The target is a DUF148 domain-containing protein from Ascaris lumbricoides.

Target sequence: MIESLNEAISQSSLSTEAKDAFNHLDEIASDQSQTFGDEMQKIASYMQSLPDETRQEMHEFAVNTIKSAIHNDN

Starting nanobody, numbered sequentially along the chain: EVQLQASGGGLVQAGGSLRLSCAASGSIAIAIRVAWYRQSPGKERELVAKSTIKRTFYADSVKGRFTISNDAAKNTVDLQMNSLKPEDTAVYYCNALLWIPGPGGTYFPDVWGQGTQVTVSS

Modelled complex:
Amino acid sequence: MIESLNEAISQSSLSTEAKDAFNHLDEIASDQSQTFGDEMQKIASYMQSLPDETRQEMHEFAVNTIKSAIHNDN
Amino acid sequence: EVQLQASGGGLVQAGGSLRLSCAASGSIAIAIRVAWYRQSPGKERELVAKSTIKRTFYADSVKGRFTISNDAAKNTVDLQMNSLKPEDTAVYYCNALLWIPGPGGTYFPDVWGQGTQVTVSS
Repeated sequence: MIESLNEAISQSSLSTEAKDAFNHLDEIASDQSQTFGDEMQKIASYMQSLPDETRQEMHEFAVNTIKSAIHNDN
Repeated sequence: EVQLQASGGGLVQAGGSLRLSCAASGSIAIAIRVAWYRQSPGKERELVAKSTIKRTFYADSVKGRFTISNDAAKNTVDLQMNSLKPEDTAVYYCNALLWIPGPGGTYFPDVWGQGTQVTVSS
């Protein structure tokens, strides 16, 4: 799932801004020295700081990825 | 509400192997990161393995013996545990920071599952 998402992002038509945003989420999640509360706060704050257009683009990508995963169980 | 469930625990001899699975009940969600923790009696939970979008991390005590991986067919995140030692005896918990698409567009719950007991006999 995590490696699959990384490949899907790199092969996508996502804007440079959206791809950079996913990389930043990965950087936040990769920090081994943070508490769970710190991680959630940083992710939430970062997502809120993004332009609405970028955040919407990322959301649409996530919805489409989930829809593809559901349909592949045939 | 999405809930996680860890399974696959049991009793095994030292040197043996177990595969734990972490499944989400309800809809499939995107995981920003997934982690396995363990807790022995009288101790704090400790990180065992973590997987993010691009990276994986392991505690030094399990590196080379445990592997975190996705099973897309089962929609689970698994922990393959090889070369088990008595000190690996603990309750193992899975934990995930999820992205759940919805009207708000920014819902990222940090969810925990009930643990699964792993007991390694000498």

All structures and effects on binding described here are computed, and none comes from an experiment.

The first trial applies I30P+I53L+K54R to the starting nanobody, and predicted binding is reduced. In the parent, I30 of CDR1 lies against the target's L5, A62 and I66, while I53 and K54 of CDR2 both make backbone hydrogen bonds to the target's D26. The variant cannot be placed reliably, so its contacts are unknown. Proline may distort CDR1, but the three changes cannot be separated.

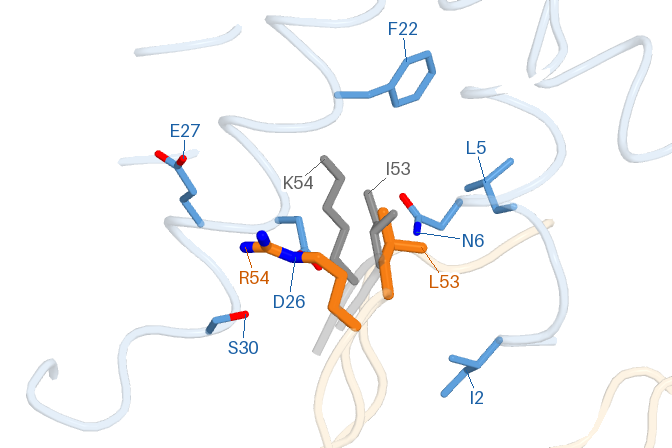
I53L and K54R near target L5, N6 and D26, with old side chains in gray, new ones in orange and target residues in blue. Only one of the repeated predictions is pictured each time, with dashes for its possible hydrogen bonds; the text counts only contacts that most of the models share.

With F57Y+F108L, predicted binding is also reduced. In CDR2, the tyrosine keeps the phenylalanine's contact with target Q32 but loses S30. In CDR3, F108 covers the target's helical residues I43 and M47, whereas leucine finds no lasting partner. Uncovering this nonpolar patch is a plausible cost, although position 57 may contribute.

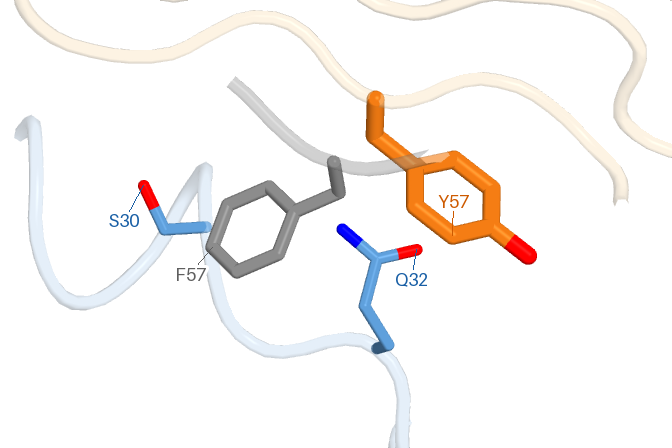
F57Y beside target S30 and Q32.

I53V+R55P+L97S greatly reduces predicted binding and leaves the binder's placement uncertain. In the parent, I53 rests against target L5, N6 and D26, R55 forms a salt bridge with D26, and L97 of CDR3 meets target E39 and I43. Proline cannot supply that charge, and valine and serine offer less nonpolar surface, so several supports probably weaken together.

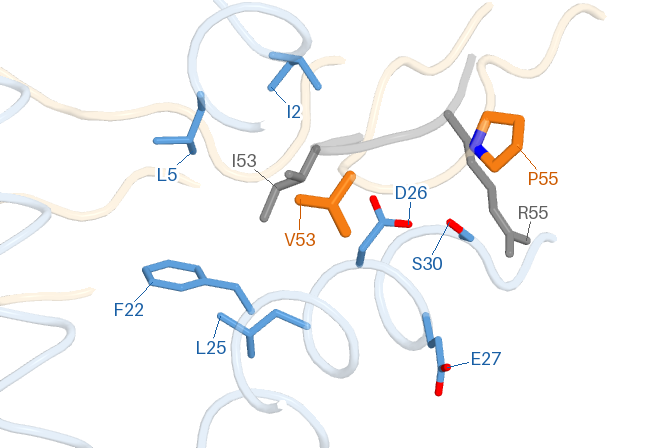
I53V and R55P near target L5 and D26, with the variant laid onto the parent's pose.

The next trial, I30L+P101V, improves predicted binding and becomes the parent. Leucine at 30 retains the target's L5, A62 and I66 and adds E3 and T65. In CDR3, P101 touched target H59, V63 and I66, while valine keeps only H59, and the hydrogen bond to that histidine passes from the binder's G102 backbone to its T106. The wider reach of leucine may explain the gain, but the loop adjustment could matter too.

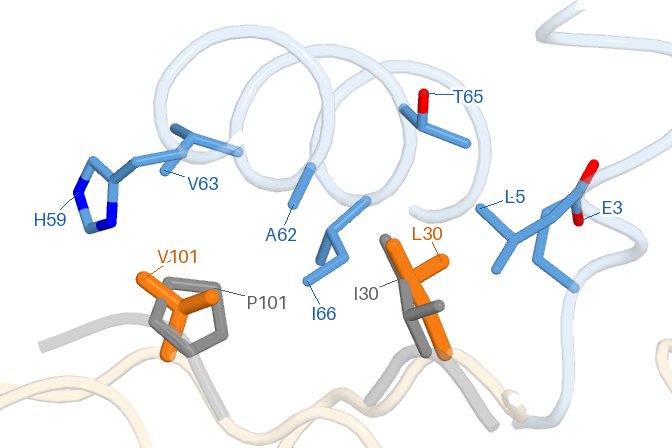
I30L and P101V among target L5, H59, A62, T65 and I66.

Predicted binding is reduced by R33K+F57S+W99F. Lysine at 33 in CDR1 preserves the salt bridge to target E39 but loses arginine's packing against it. Serine at 57 replaces ring contacts with target S30 and Q32 by a hydrogen bond to Q32. Phenylalanine at 99 in CDR3 meets the same target residues as tryptophan, F22, M58 and A62. All three side chains are smaller, which suggests that keeping a partner may not be enough if less of it is covered.

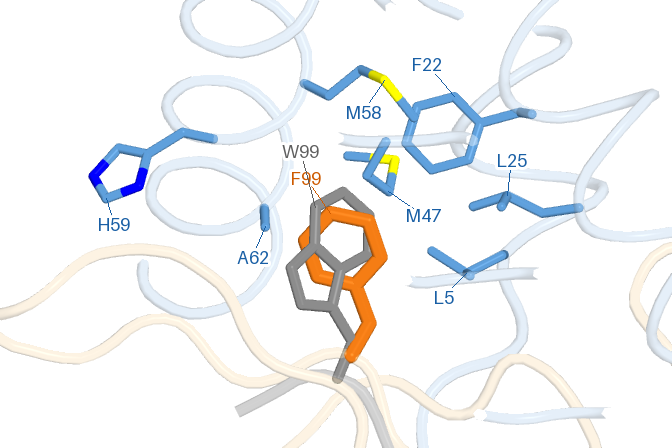
W99F beside target F22, M58 and A62.

L30I+G104E restores the original residue at 30 and adds a charge to CDR3, and predicted binding is reduced. Isoleucine holds target A62 and I66 but gives up E3, L5 and T65, and the bond from binder T106 to target H59 disappears. Neither residue at 104 engages the target consistently, making position 30 the likelier cause, though an indirect effect of glutamate remains possible.

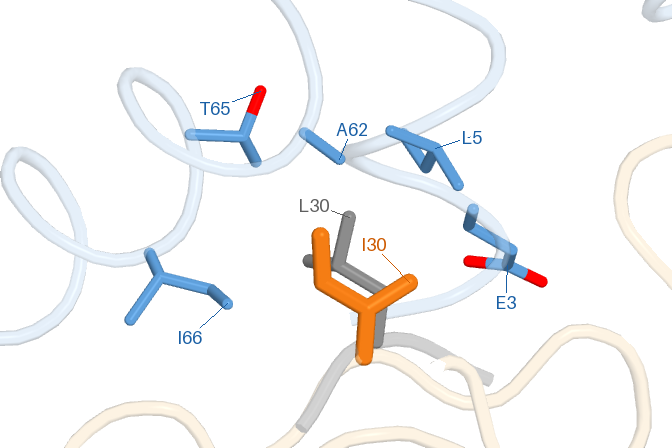
L30I near target E3, L5, A62, T65 and I66.

For I53H+N95F, the reduction in predicted binding is large. No dependable arrangement of the complex emerges. Histidine puts a polar ring where isoleucine met target L5, N6 and D26, and phenylalanine adds bulk at the base of CDR3, where N95 only grazed target F36. Either could disturb the fit.

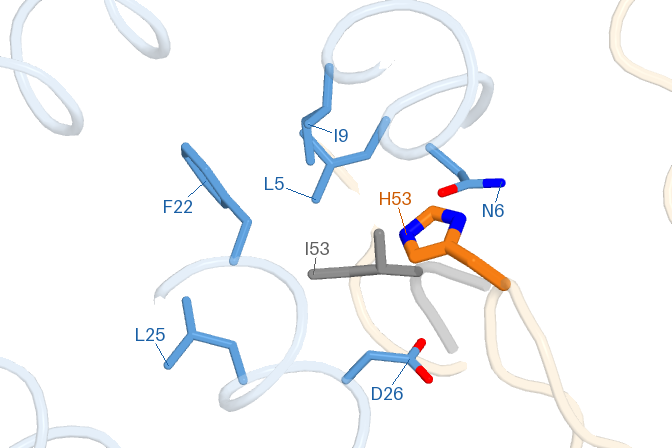
I53H near target L5, N6 and D26.

A29D+R33Q, both in CDR1, sharply reduces predicted binding. The binder shifts on the target. Its residue 29, formerly brushing the target's N-terminus, now hydrogen-bonds to H59, and glutamine at 33 trades the salt bridge with target E39 for a hydrogen bond and contacts with M40 and I43. Binder K50 takes over the salt bridge, but T52 and I53 lose their hydrogen bonds to target D26. The new contacts apparently cannot compensate for the disturbed CDR2 attachment.

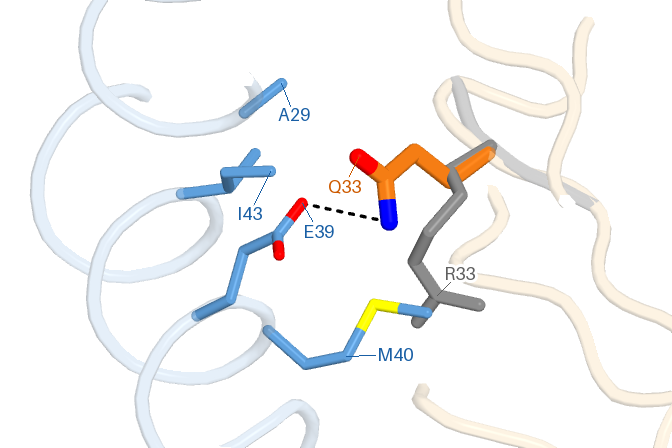
R33Q near target E39, M40 and I43, with the parent binder laid onto the new pose.

On its own, L30V reduces predicted binding. Like isoleucine, valine keeps target A62 and I66 while losing E3, L5 and T65, and binder T106 again releases target H59. This single change shows that position 30 matters in the predictions. Valine and isoleucine both branch next to the backbone, and leucine's more distant branch seems better shaped to span this site.

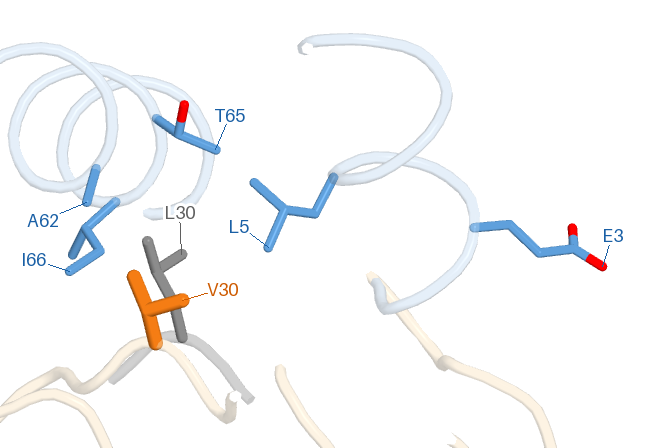
L30V near target E3, L5, A62, T65 and I66.

Under A31P+K54R, predicted binding is strongly reduced. Proline in CDR1 loosens alanine's contact with target I2. Arginine at 54 preserves lysine's hydrogen bonds to target N23 and D26 and adds contact with N6. Elsewhere, binder R55 loses its salt bridge to target D26 and framework Y37 leaves target F36, although binder K50 gains a salt bridge to E39. These indirect losses may explain the result, but they cannot be assigned to either change.

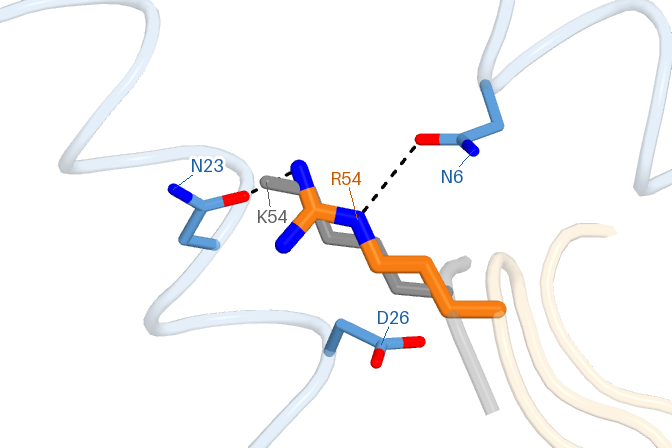
K54R beside target N6, N23 and D26.

T52I+L97S likewise greatly reduces predicted binding. The parent's T52, in CDR2, hydrogen-bonds to target D26 and touches A29, while its L97 lies against target E39, M40 and I43. The variant's position is unresolved, but the chemistry suggests two mismatches: isoleucine has no hydroxyl for the aspartate, and serine is too small and polar to cover the methionine and isoleucine.

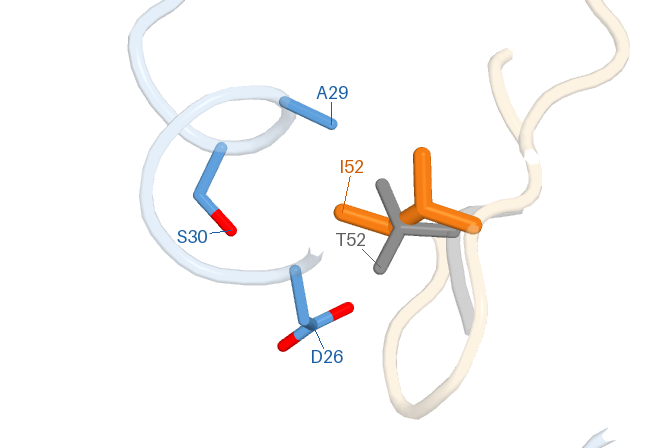
T52I near target D26, A29 and S30.

Three larger aromatic side chains enter with L30F+F57Y+F108W, and predicted binding is reduced. Phenylalanine at 30 keeps target L5, A62 and I66 but misses E3 and T65. Tyrosine at 57 only skims target S30 and Q32, which phenylalanine contacted firmly. Tryptophan at 108 adds target A44 to I43 and M47. The losses at 30 and 57 may outweigh that addition, and extra bulk alone does not appear to be enough.

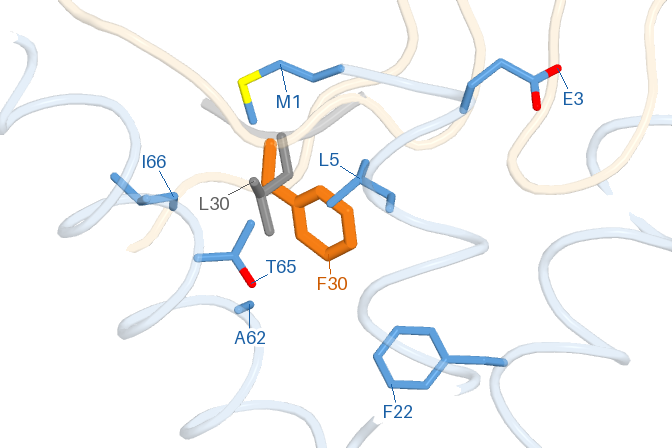
L30F among target L5, A62, T65 and I66.

The single change K54Y improves predicted binding and is carried forward. Lysine's hydrogen bond to target N23 is lost, but the backbone bond to D26 remains, and the tyrosine lies against N6, N23 and D26. Although these target residues are polar, they seem to offer a surface that a broad ring covers better than a flexible, charged chain does.

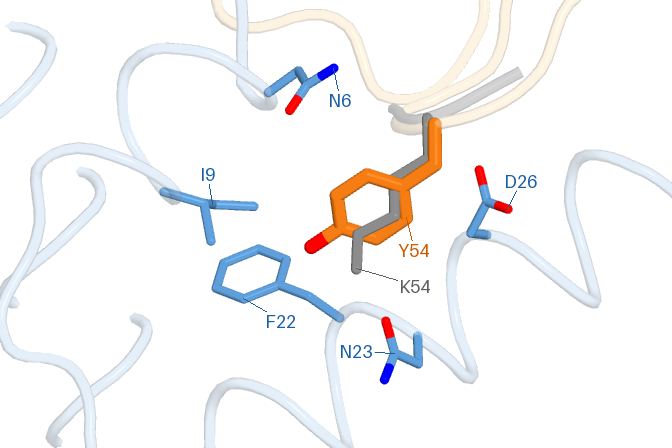
K54Y beside target N6, N23 and D26.

P109E leaves predicted binding essentially unchanged, and the parent is retained. Proline and glutamate at this CDR3 position both make only glancing contact with target M40. A backbone hydrogen bond appears between binder A31 and target E3 without evident benefit. Position 109 probably lies too far toward the edge of the interface for this exchange to matter.

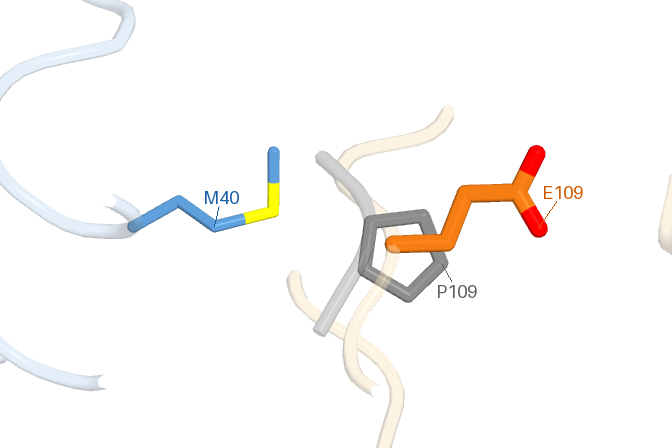
P109E near target M40.

A large reduction in predicted binding follows T52S+L97P+F108A. The variant has no well-defined placement. Serine could in principle keep threonine's hydrogen bond to target D26, but the parent's L97 and F108 together cover target M40, I43, A44 and M47. Proline and alanine would leave much of that helical face bare, and proline may also bend CDR3.

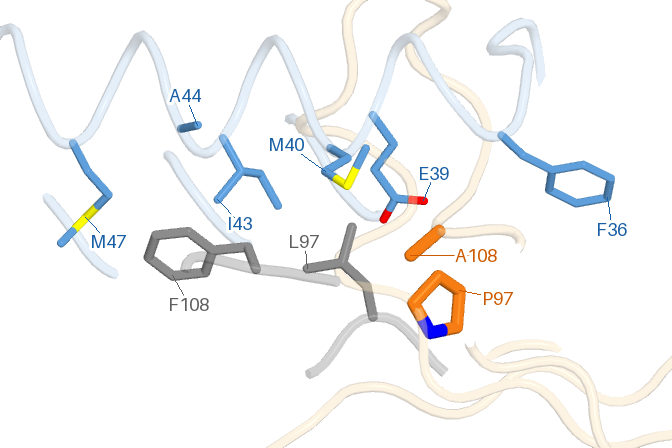
F108A and L97P near target M40, I43, A44 and M47, with the variant laid onto the parent's pose.

G102D+T106D+D110M, all in CDR3, improves predicted binding and gives a new parent. D110 sat close to the like charge of target E39, and methionine removes that pairing while settling against target F36 and M40. Aspartate at 106 keeps threonine's hydrogen bond to target H59 and adds packing there. At 102, where glycine had no regular partner, aspartate lightly meets the same histidine. Binder K50 also gains a hydrogen bond to target Q32. Replacing repulsion with nonpolar contact is an attractive explanation, but no change is tested alone.

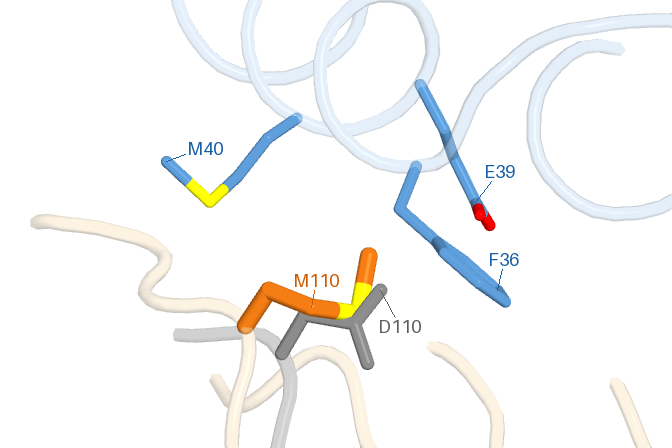
D110M beside target F36, E39 and M40.

With F108M, predicted binding stays about the same, so the parent keeps its phenylalanine. Methionine reaches the same target residues, I43 and M47, though the bond from binder K50 to target Q32 is lost. An aromatic ring therefore seems dispensable here, provided the nonpolar side chain is long enough to reach the helix, as leucine earlier was not.

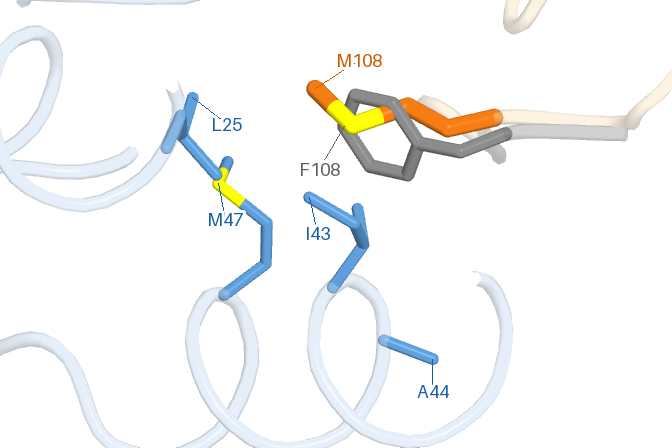
F108M beside target I43 and M47.

Y54D reduces predicted binding and is not kept. Aspartate preserves the backbone bond to target D26 and gains a hydrogen bond to N6, but it forfeits the ring's packing against N6, N23 and D26 and brings a negative charge close to D26. Lost coverage and repulsion probably both contribute, consistent with the computed preference for tyrosine over lysine.

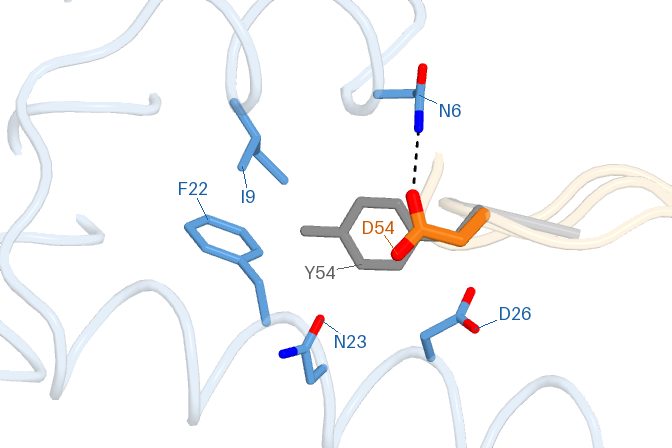
Y54D beside target N6, N23 and D26.

The best design overall carries I30L+K54Y+P101V+G102D+T106D+D110M. Its predicted binding is greatly improved over the starting nanobody, and its interface is modelled with confidence.

Final sequence: EVQLQASGGGLVQAGGSLRLSCAASGSIALAIRVAWYRQSPGKERELVAKSTIYRTFYADSVKGRFTISNDAAKNTVDLQMNSLKPEDTAVYYCNALLWIVDPGGDYFPMVWGQGTQVTVSS

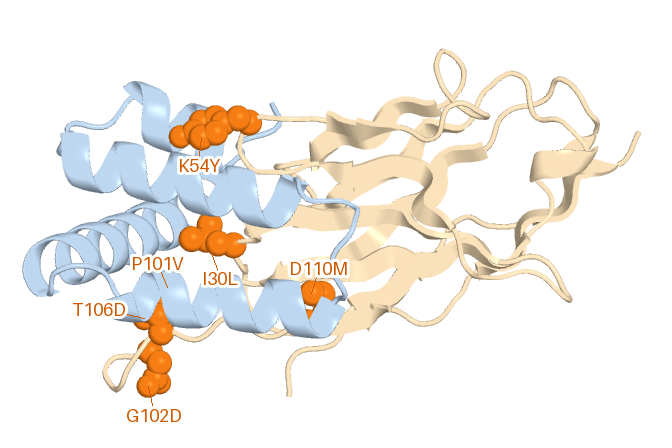
The final complex, with the target in pale blue, the binder in pale orange and side chains that differ from the start as orange spheres.

Against this target, the predictions favor broad nonpolar coverage of the helices combined with polar attachments at a few residues. On one side, binder L30 spans target L5, A62, T65 and I66, flanked by I28 on target A69 and I70, W99 on target F22 and M58, and V101 on target A62 and I66. Leucine is the preferred shape at 30. On the other side, target F36, M40, I43 and M47 are covered by binder Y37, L97, F108, M110 and W112. These positions appear to need substantial nonpolar or aromatic side chains, with methionine an acceptable alternative at 108.

Among the polar sites, target D26 is central. It receives a hydrogen bond from binder T52, backbone bonds from I53 and Y54, and a salt bridge from R55, while the ring of Y54 covers the neighboring surface. The favored design also pairs binder R33 with target E39, sets F57 against target S30, and offers target H59 a hydrogen-bonding partner at 106.

The predictions argue against acidic side chains beside target D26 and, less directly, beside E39, and against shortening the side chain at 30. Small residues at 97 or 108, tyrosine at 57, and new prolines at 30, 31, 55 or 97 also accompany reduced predicted binding, although that evidence comes only from combined changes.